A nanobody against a DUF2513 protein from Parolsenella catena

The target was a DUF2513 domain-containing protein from Parolsenella catena, and the sequence used may represent just one domain of it.

Target sequence: MKRDLDLVRMILLEAEEADGRLDLSRFVDASHSLDLLGFHAAMMADAGLVDAEVGHAMGGRCSSVTVNRLTWAGEDYLDAIRSDTVWQRVKAAMRDTVGDTALSVVKEAGLALSLSLIKAKLGV

The site was mostly helical. It combined the nonpolar Leu7, Met10, Leu13 and Phe27 with the acidic Asp6, Glu14, Glu17 and Asp84 and the polar or basic Arg9, Arg26 and Gln88. Loops contributed Asp29, His32 and Ser83.

The binder was a nanobody of 114 residues, numbered here sequentially rather than by an antibody scheme.

Starting design: QVQLVESGGGLVQAGGSLRLSCAASGSISDAYRVGWYRQAPGKQRELVAAIYSPGFITYADSVKGRFTLSRDNAKNTVYLQMNSLKPEDTAVYYCNVRNDERYWGQGTQVTVSS

Predicted complex (target, then binder):
């Protein structure tokens, strides 16, 4: 399964908003299986973005996915791309660039665009 | 500042239908999340249905197959079509829009009699 950065951002936003632990099973739909959500939660935990628990049935299928909290690094990443305006511009820039982009590059692009927007509001 | 006004609530018999509308005072086309929450007396507010950017749609298990979420960006309006209503659907329904800020409507009462 390939990393979906829109899904990563959604998980971070929903986990930050949750009052406590976030059960990802509520986001299962026709296009997004529990296995897909578990895959992303595990990768996000490996990347140090979240503290997550992924359970598996005896057949190896994901049986539960919970995000306990964002880590400091998870909050930093989210801050760089939290704004809908910034995120849409980052995605547009990535579409103009061939291939997938590392999280560190996405974060730096989000920070640069966020700073530009702040400067515009301040009149500088 | 976006203002949200819900309408379409009321009293309906079990098995009936209602269509809730949420009119926004500004554009909602780029919002991160647009949808409906509900709160029954003595219970916590719960998600009913939401459209996430870029069009990812989620429904609570209790309403899947009975409720349909849609929106009309030209009218800045979100709709919740509620079919096969049950007494347990009785609640105040709140429109919610999230972009850089969170906006809530005043709520509209839905009462389903047996």
């Amino acid at each position: 399964m390939k990393r979906d950065l829109d899904l990563v951002r959604m998980i971070l936003l929903e986990a930050e908003e949750a009052d406590g632990r976030l059960d990802l099973s509520r986001f299962v739909d026709a296009s997004h299986s529990l296995d897909l959500l578990g895959f992303h939660a595990a990768m996000m935990a490996d990347a140090g973005l979240v503290d997550a628990e992924v359970g598996h049935a005896m057949g190896g299928r994901c049986s539960s996915v919970t995000v306990n909290r964002l880590t400091w690094a998870g909050e930093d990443y989210l801050d760089a791309i939290r704004s809908d305006t910034v995120w849409q511009r980052v995605k547009a820039a990535m579409r103009d660039t061939v291939g997938d982009t590392a999280l560190s590059v996405v974060k730096e692009a989000g920070l640069a665009l966020s700073l530009s927007l702040i400067k515009a509001k301040l009149g500088v | 500042q976006v203002q949200l006004v819900e309408s379409g609530g009321g009293l309906v018999q079990a098995g009936g239908s209602l269509r809730l509308s949420c009119a926004a005072s500004g554009s909602i086309s780029d919002a991160y999340r647009v949808g409906w929450y509900r709160q029954a007396p003595g219970k916590q507010r719960e998600l009913v249905a939401a459209i996430y950017s870029p069009g990812f749609i989620t429904y609570a298990d209790s309403v899947k197959g009975r409720f349909t979420l849609s929106r009309d960006n030209a009218k800045n309006t979100v709709y919740l079509q509620m079919n096969s209503l049950k007494p347990e659907d009785t609640a105040v329904y709140y429109c919610n829009v999230r972009n850089d800020e969170r906006y809530w409507g005043q709520g509209t009462q839905v009462t389903v009699s047996s």

All structures and effects on binding came from a model's predictions, and none was measured. Each design was made from the best one so far, the baseline, and compared with it. Mutations always refer to the nanobody.

1. Tyrosine 32 to phenylalanine, with phenylalanine 56 to tyrosine, came out behind the starting design in the prediction. In the baseline, Tyr32 of CDR1 lay against the target's Leu13 and hydrogen-bonded to Glu14, while Phe56 of CDR2 rested on the target's Met10, Asp29 and His32. The pair removed a hydroxyl from a hydrogen-bonding ring and added one beside a methionine. Either could have hurt, but the model could not place this design reliably.

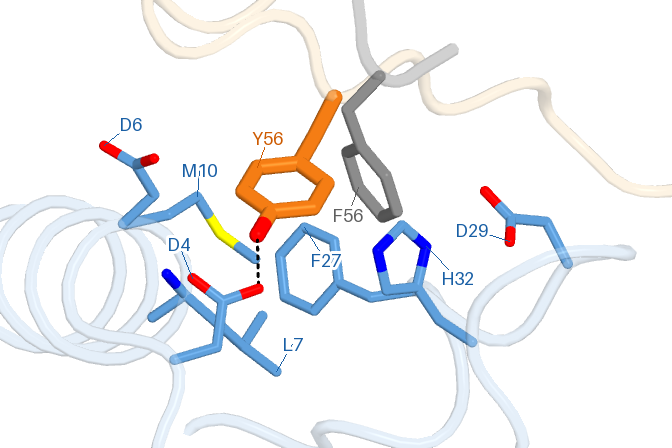
Binder phenylalanine 56 to tyrosine near target Met10, Phe27, Asp29 and His32, with the old side chain gray, the new one orange and target residues blue. These views use one predicted model apiece and draw its polar contacts as dashes; only those that persist from model to model count as bonds in the text.

2. With alanine 31 to asparagine and tyrosine 32 to isoleucine, predicted binding was far weaker. Ala31 had made no consistent contact with the target, and isoleucine could not supply Tyr32's hydrogen bond to Glu14. With no dependable model of the complex, the effects of these two CDR1 changes could not be separated.

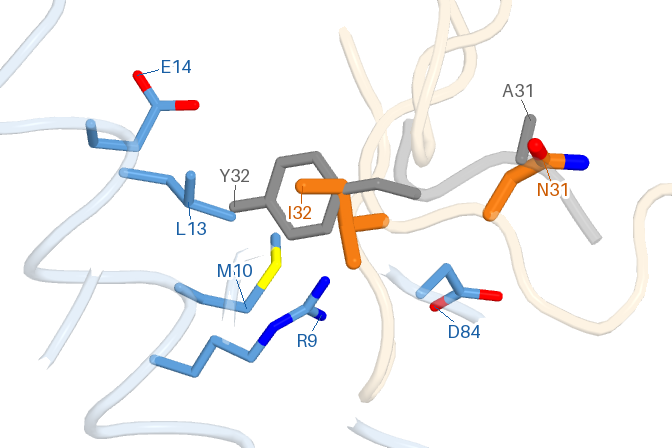
Binder tyrosine 32 to isoleucine and alanine 31 to asparagine, with target Met10, Leu13, Glu14 and Asp84.

3. Phenylalanine 56 to lysine, tyrosine 59 to arginine and aspartate 100 to glycine together fell far behind in the prediction. Tyr59 of CDR2 had only grazed the target's Arg26, while Asp100 of CDR3 had hydrogen-bonded to the backbone of the target's Asp84. Glycine has no side chain for that bond, and a charged lysine may have been a poor neighbor for Met10. The docking was too uncertain to check either idea.

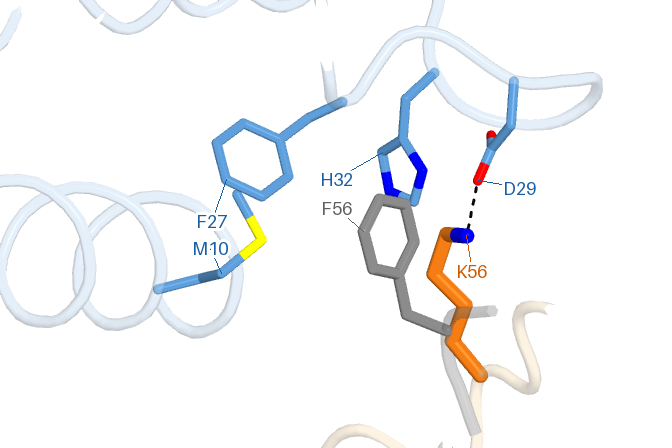
Binder phenylalanine 56 to lysine, with target Met10, Phe27, Asp29 and His32.

4. The next design combined tyrosine 32 to alanine, tyrosine 52 to lysine and aspartate 100 to tyrosine, and its predicted binding was much weaker. Tyr52 of CDR2 had lain against the target's Glu14 and Phe27, so two interface rings went at once, along with the aspartate that bonded to the target's backbone. No convincing binding mode emerged, and no single mutation could be blamed.

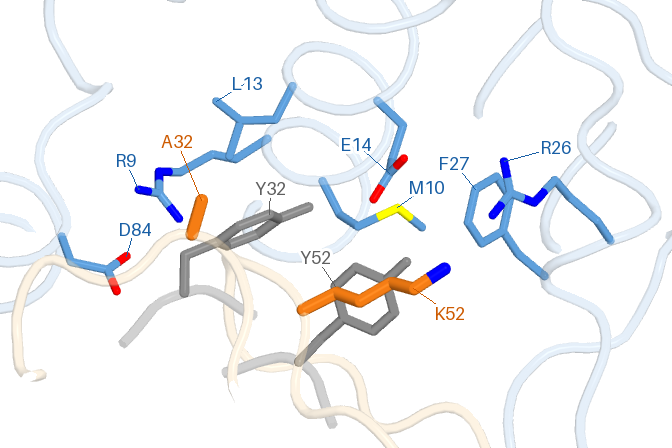
Binder tyrosine 52 to lysine and tyrosine 32 to alanine, with target Leu13, Glu14, Phe27 and Asp84.

5. Tyrosine 52 to serine plus arginine 98 to methionine came out well behind in the prediction. Arg98 of CDR3 had formed a salt bridge with the target's Glu17, which neutral methionine cannot do, and serine was probably too short to cover Phe27 as the tyrosine had. The nanobody's position was again unresolved.

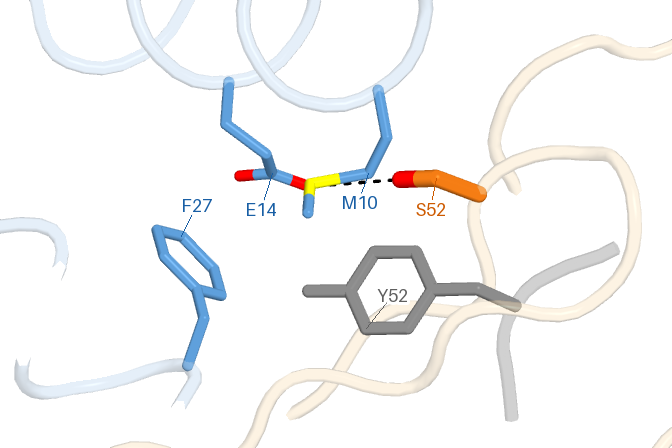
Binder tyrosine 52 to serine, with target Met10, Glu14 and Phe27.

6. Arginine 98 to valine, on its own, weakened predicted binding. Valine might have relieved the arginine's closeness to the target's like-charged Arg82, but it offered neither the reach nor the charge to pair with Glu17. Although the new complex was uncertain, the result suggested that the salt bridge outweighed any repulsion.

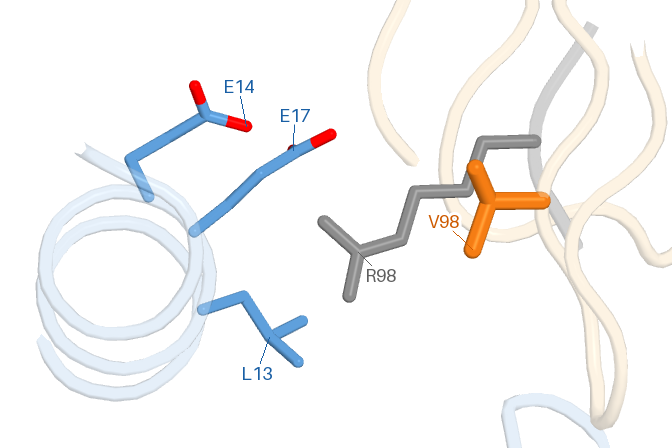
Binder arginine 98 to valine, with target Leu13, Glu14 and Glu17.

7. Serine 53 to glutamate and aspartate 100 to lysine left predicted binding far weaker. Ser53 of CDR2 had only brushed the target's Gln88, and glutamate added bulk and charge there. Lysine might seem to suit the target's Asp84, but the original bond was to that residue's backbone, where lysine could not take over a carboxylate's role as acceptor. The model gave no trustworthy arrangement to show which mattered.

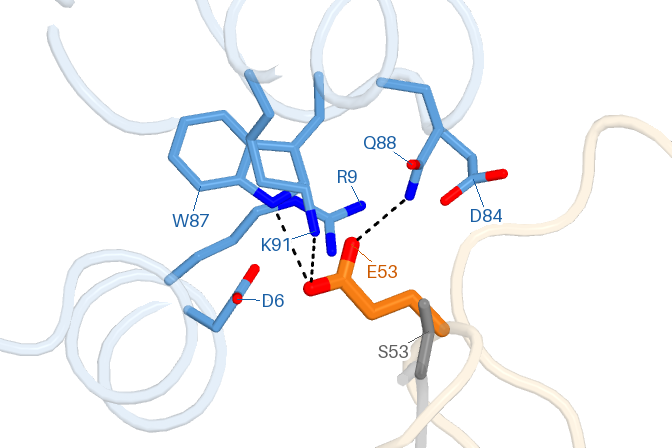
Binder serine 53 to glutamate, with target Asp6, Arg9, Gln88 and Lys91.

8. Tyrosine 52 to tryptophan, a single mutation, put the design far behind in the prediction. The side chain stayed aromatic, yet the nanobody no longer docked convincingly. Together with the lysine and serine designs, this suggested that the space by the target's Glu14 and Phe27 suited tyrosine's particular size and shape.

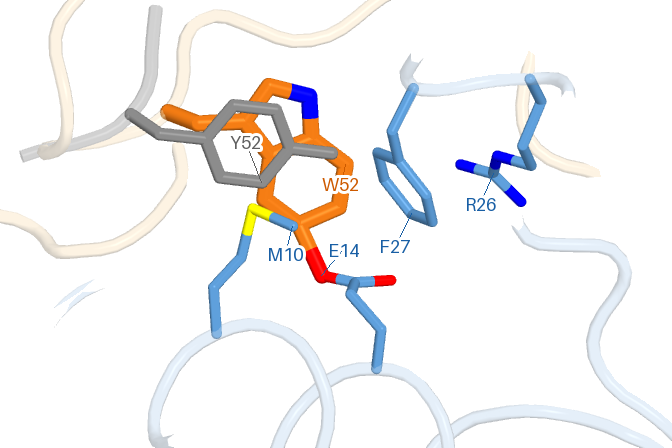
Binder tyrosine 52 to tryptophan, with target Met10, Glu14, Arg26 and Phe27.

9. Predicted binding was weaker with arginine 98 to lysine and aspartate 100 to lysine. The first mutation kept a positive charge for the target's Glu17 but lost arginine's broad hydrogen-bonding head. The second again removed the partner for the Asp84 backbone. Without a reliable complex, it remained open whether lysine alone would have served at position 98.

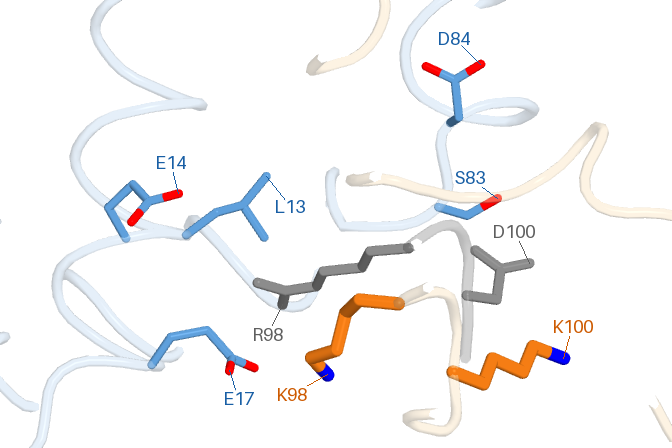
Binder arginine 98 to lysine and aspartate 100 to lysine, with target Glu14, Glu17, Ser83 and Asp84.

10. Tyrosine 59 to arginine, aspartate 100 to asparagine and arginine 102 to lysine came out behind in the prediction. Arg102 of CDR3 had lain against the target's Glu17 and formed a salt bridge with it. Both CDR3 mutations were conservative, while the new arginine at 59 may have met repulsion from the target's Arg26. The placement was too doubtful to decide among them, and the starting design remained the baseline.

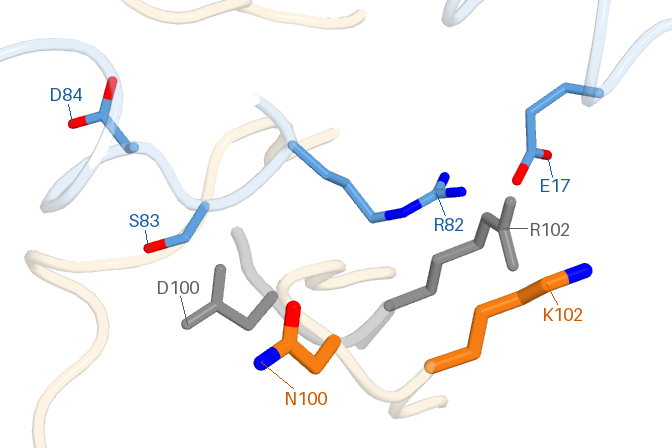
Binder aspartate 100 to asparagine and arginine 102 to lysine, with target Glu17, Arg82, Ser83 and Asp84.

11. Phenylalanine 56 to isoleucine made predicted binding far stronger, and this design became the baseline. Isoleucine kept the contacts with the target's Met10 and His32 and exchanged Asp29 for the nonpolar Phe27. Elsewhere, the nanobody's Pro54 settled onto Leu7 and Met10, and its Asp30 met Gln88. A smaller, branched side chain probably fitted this hydrophobic patch better than a ring and let CDR2 sit closer.

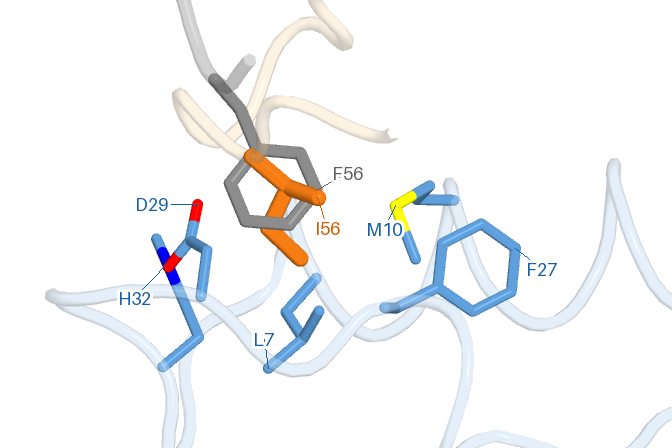
Binder phenylalanine 56 to isoleucine, with target Leu7, Met10, Phe27, Asp29 and His32.

12. Aspartate 30 to serine left predicted binding about the same and was not kept. This CDR1 residue lay against the target's Gln88 either way, so the contact apparently did not need a charge. The nanobody's Tyr32 gained packing with Glu14 and its Thr58 with Phe27, while Arg98 came near the target's Arg82, with no clear net effect.

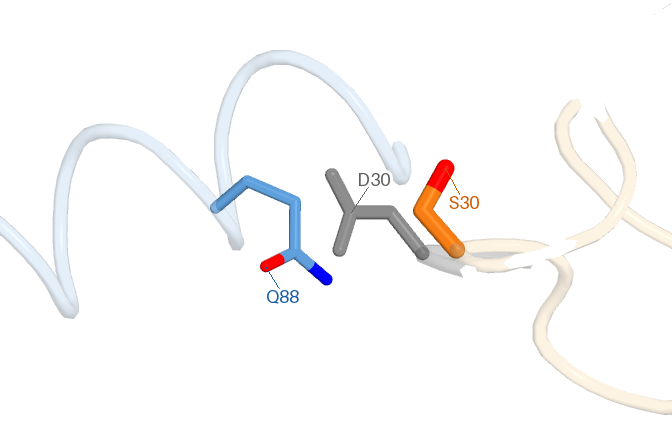
Binder aspartate 30 to serine, with target Gln88.

13. Tyrosine 32 to valine with arginine 98 to phenylalanine came out behind in the prediction. Valine still touched the target's Met10 and Leu13 but lost the hydrogen bonds to Glu14 and Asp84. Phenylalanine rested on Leu13 and Glu17, which Arg98 had only skimmed in this baseline. The nanobody's Tyr52 gained a hydrogen bond to Arg26, but Ile56 left Met10 for Asp29, Pro54 left Asp6, and Asp100 lost a hydrogen bond to Ser83. Trading polar groups for nonpolar ones beside the target's glutamates seemed a poor exchange.

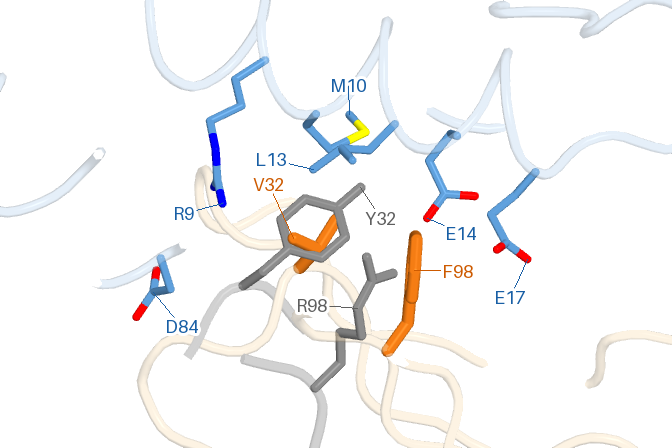
Binder tyrosine 32 to valine and arginine 98 to phenylalanine, with target Met10, Leu13, Glu14, Glu17 and Asp84.

14. Asparagine 99 to arginine came out level with the baseline in the prediction and was set aside. Asn99 of CDR3 had rested on the target's Asp84, whereas the arginine hardly reached it and formed no salt bridge, despite the opposite charges. The nanobody's Thr58 picked up a contact with Phe27.

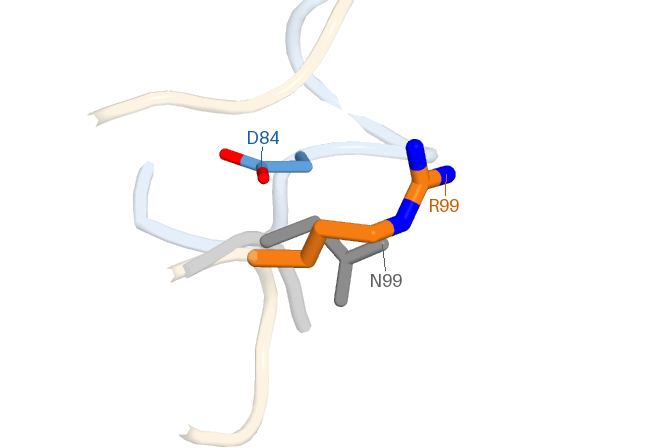
Binder asparagine 99 to arginine, with target Asp84.

15. Serine 53 to tyrosine, isoleucine 57 to lysine and threonine 58 to asparagine, all in CDR2, gave much weaker predicted binding. Tyrosine made new contacts, lying on the target's Asp6 and hydrogen-bonding to Lys91. However, the backbone hydrogen bond from position 57 to Asp29 disappeared, the nanobody's Pro54 left Leu7, and its Asp100 moved close to the like-charged Asp84. Position 58 stayed in light contact with Arg26 and Phe27. The new contacts may have come at the cost of the loop's overall fit.

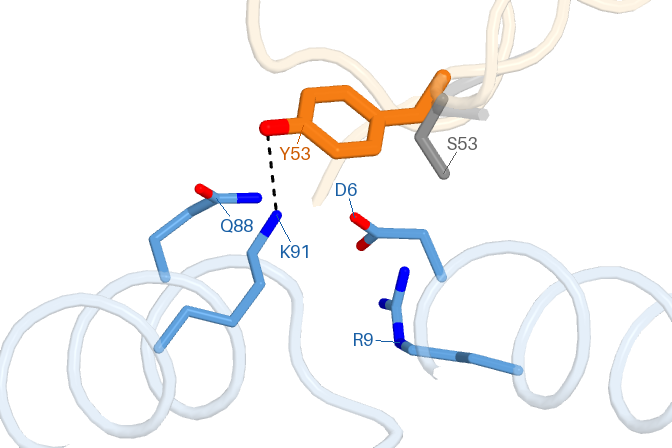
Binder serine 53 to tyrosine, with target Asp6, Arg9, Gln88 and Lys91.

16. Tyrosine 32 to serine and isoleucine 56 to valine came out ahead in the prediction, giving a new baseline. Valine kept isoleucine's contacts with the target's Met10, Phe27 and His32. Serine gave up the ring's contacts with Met10, Leu13 and Glu14, keeping only the backbone hydrogen bond to Asp84. Meanwhile Arg98 gained a salt bridge with Glu14, perhaps using room the ring had vacated. That may have outweighed Asp100 losing its hydrogen bonds to the target's Thr85 and nearing Asp84, though neither mutation could be credited alone.

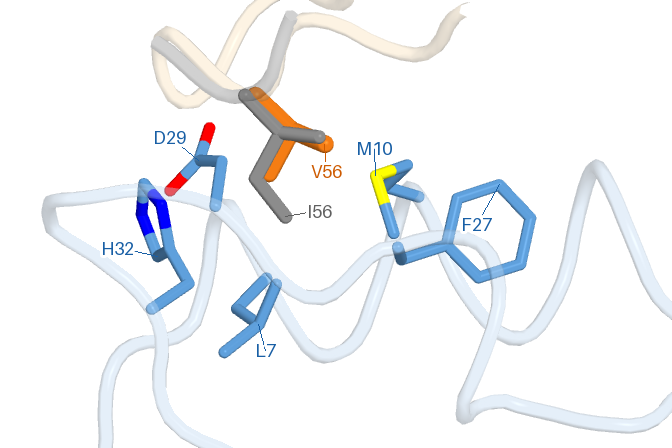
Binder isoleucine 56 to valine, with target Leu7, Met10, Phe27, Asp29 and His32.

17. With aspartate 30 to serine, asparagine 99 to arginine and arginine 102 to asparagine, predicted binding was stronger, and all three were kept. Ser30 stayed against the target's Gln88, and Arg99 now both rested on Asp84 and formed a salt bridge with it. Asn102 replaced a salt bridge to Glu17 with a hydrogen bond. The first two mutations had each been neutral on an earlier baseline, so the gain could have come from Asn102, from the combination or from the changed surroundings.

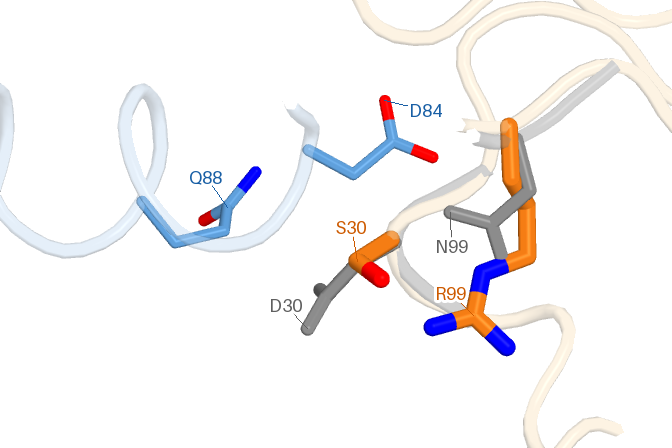
Binder aspartate 30 to serine and asparagine 99 to arginine, with target Asp84 and Gln88.

Design 17 was the best overall, far ahead of the start in the prediction and with a confidently modelled interface. It differed from the start by Ser30, Ser32, Val56, Arg99 and Asn102.

Final design: QVQLVESGGGLVQAGGSLRLSCAASGSISSASRVGWYRQAPGKQRELVAAIYSPGVITYADSVKGRFTLSRDNAKNTVYLQMNSLKPEDTAVYYCNVRRDENYWGQGTQVTVSS

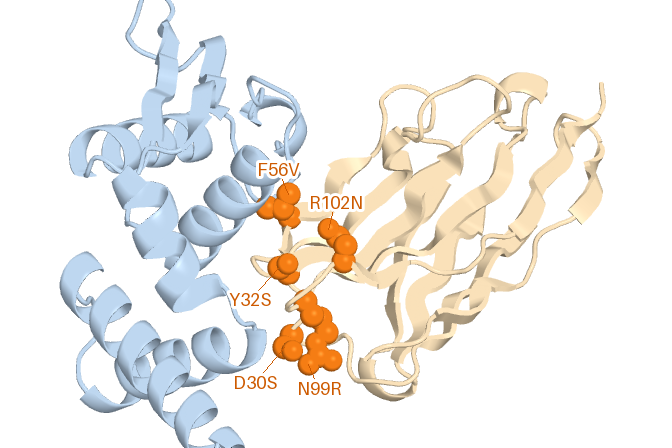
The whole final complex, with the target pale blue, the binder pale orange and the side chains that differ from the start as orange spheres.

The predictions favored a compact, nonpolar CDR2 over the target's hydrophobic patch. Position 56 did best with isoleucine or valine against Met10, Phe27 and His32, and its change to isoleucine was the clearest single gain. Beside it, the nanobody's Tyr52 covered Met10, Glu14 and Phe27, and its Pro54 covered Asp6, Leu7 and Met10. Ile57 and Thr58 secured the edge through hydrogen bonds to the target's Asp29 and the backbone of Arg26.

Toward the target's acids, the predictions favored well-placed arginines: Arg33 and Arg98 paired with Glu14 and Glu17, and Arg99 with Asp84. Small polar residues were accommodated at binder positions 30, 32 and 102, at least in combination.

The changes to avoid, on these predictions, were tryptophan at 52 and valine at 98. Every other design that replaced Tyr52, Ser53, Arg98 or Asp100, or put tyrosine or lysine at 56, also fell behind, although each carried several mutations and so gave less certain evidence.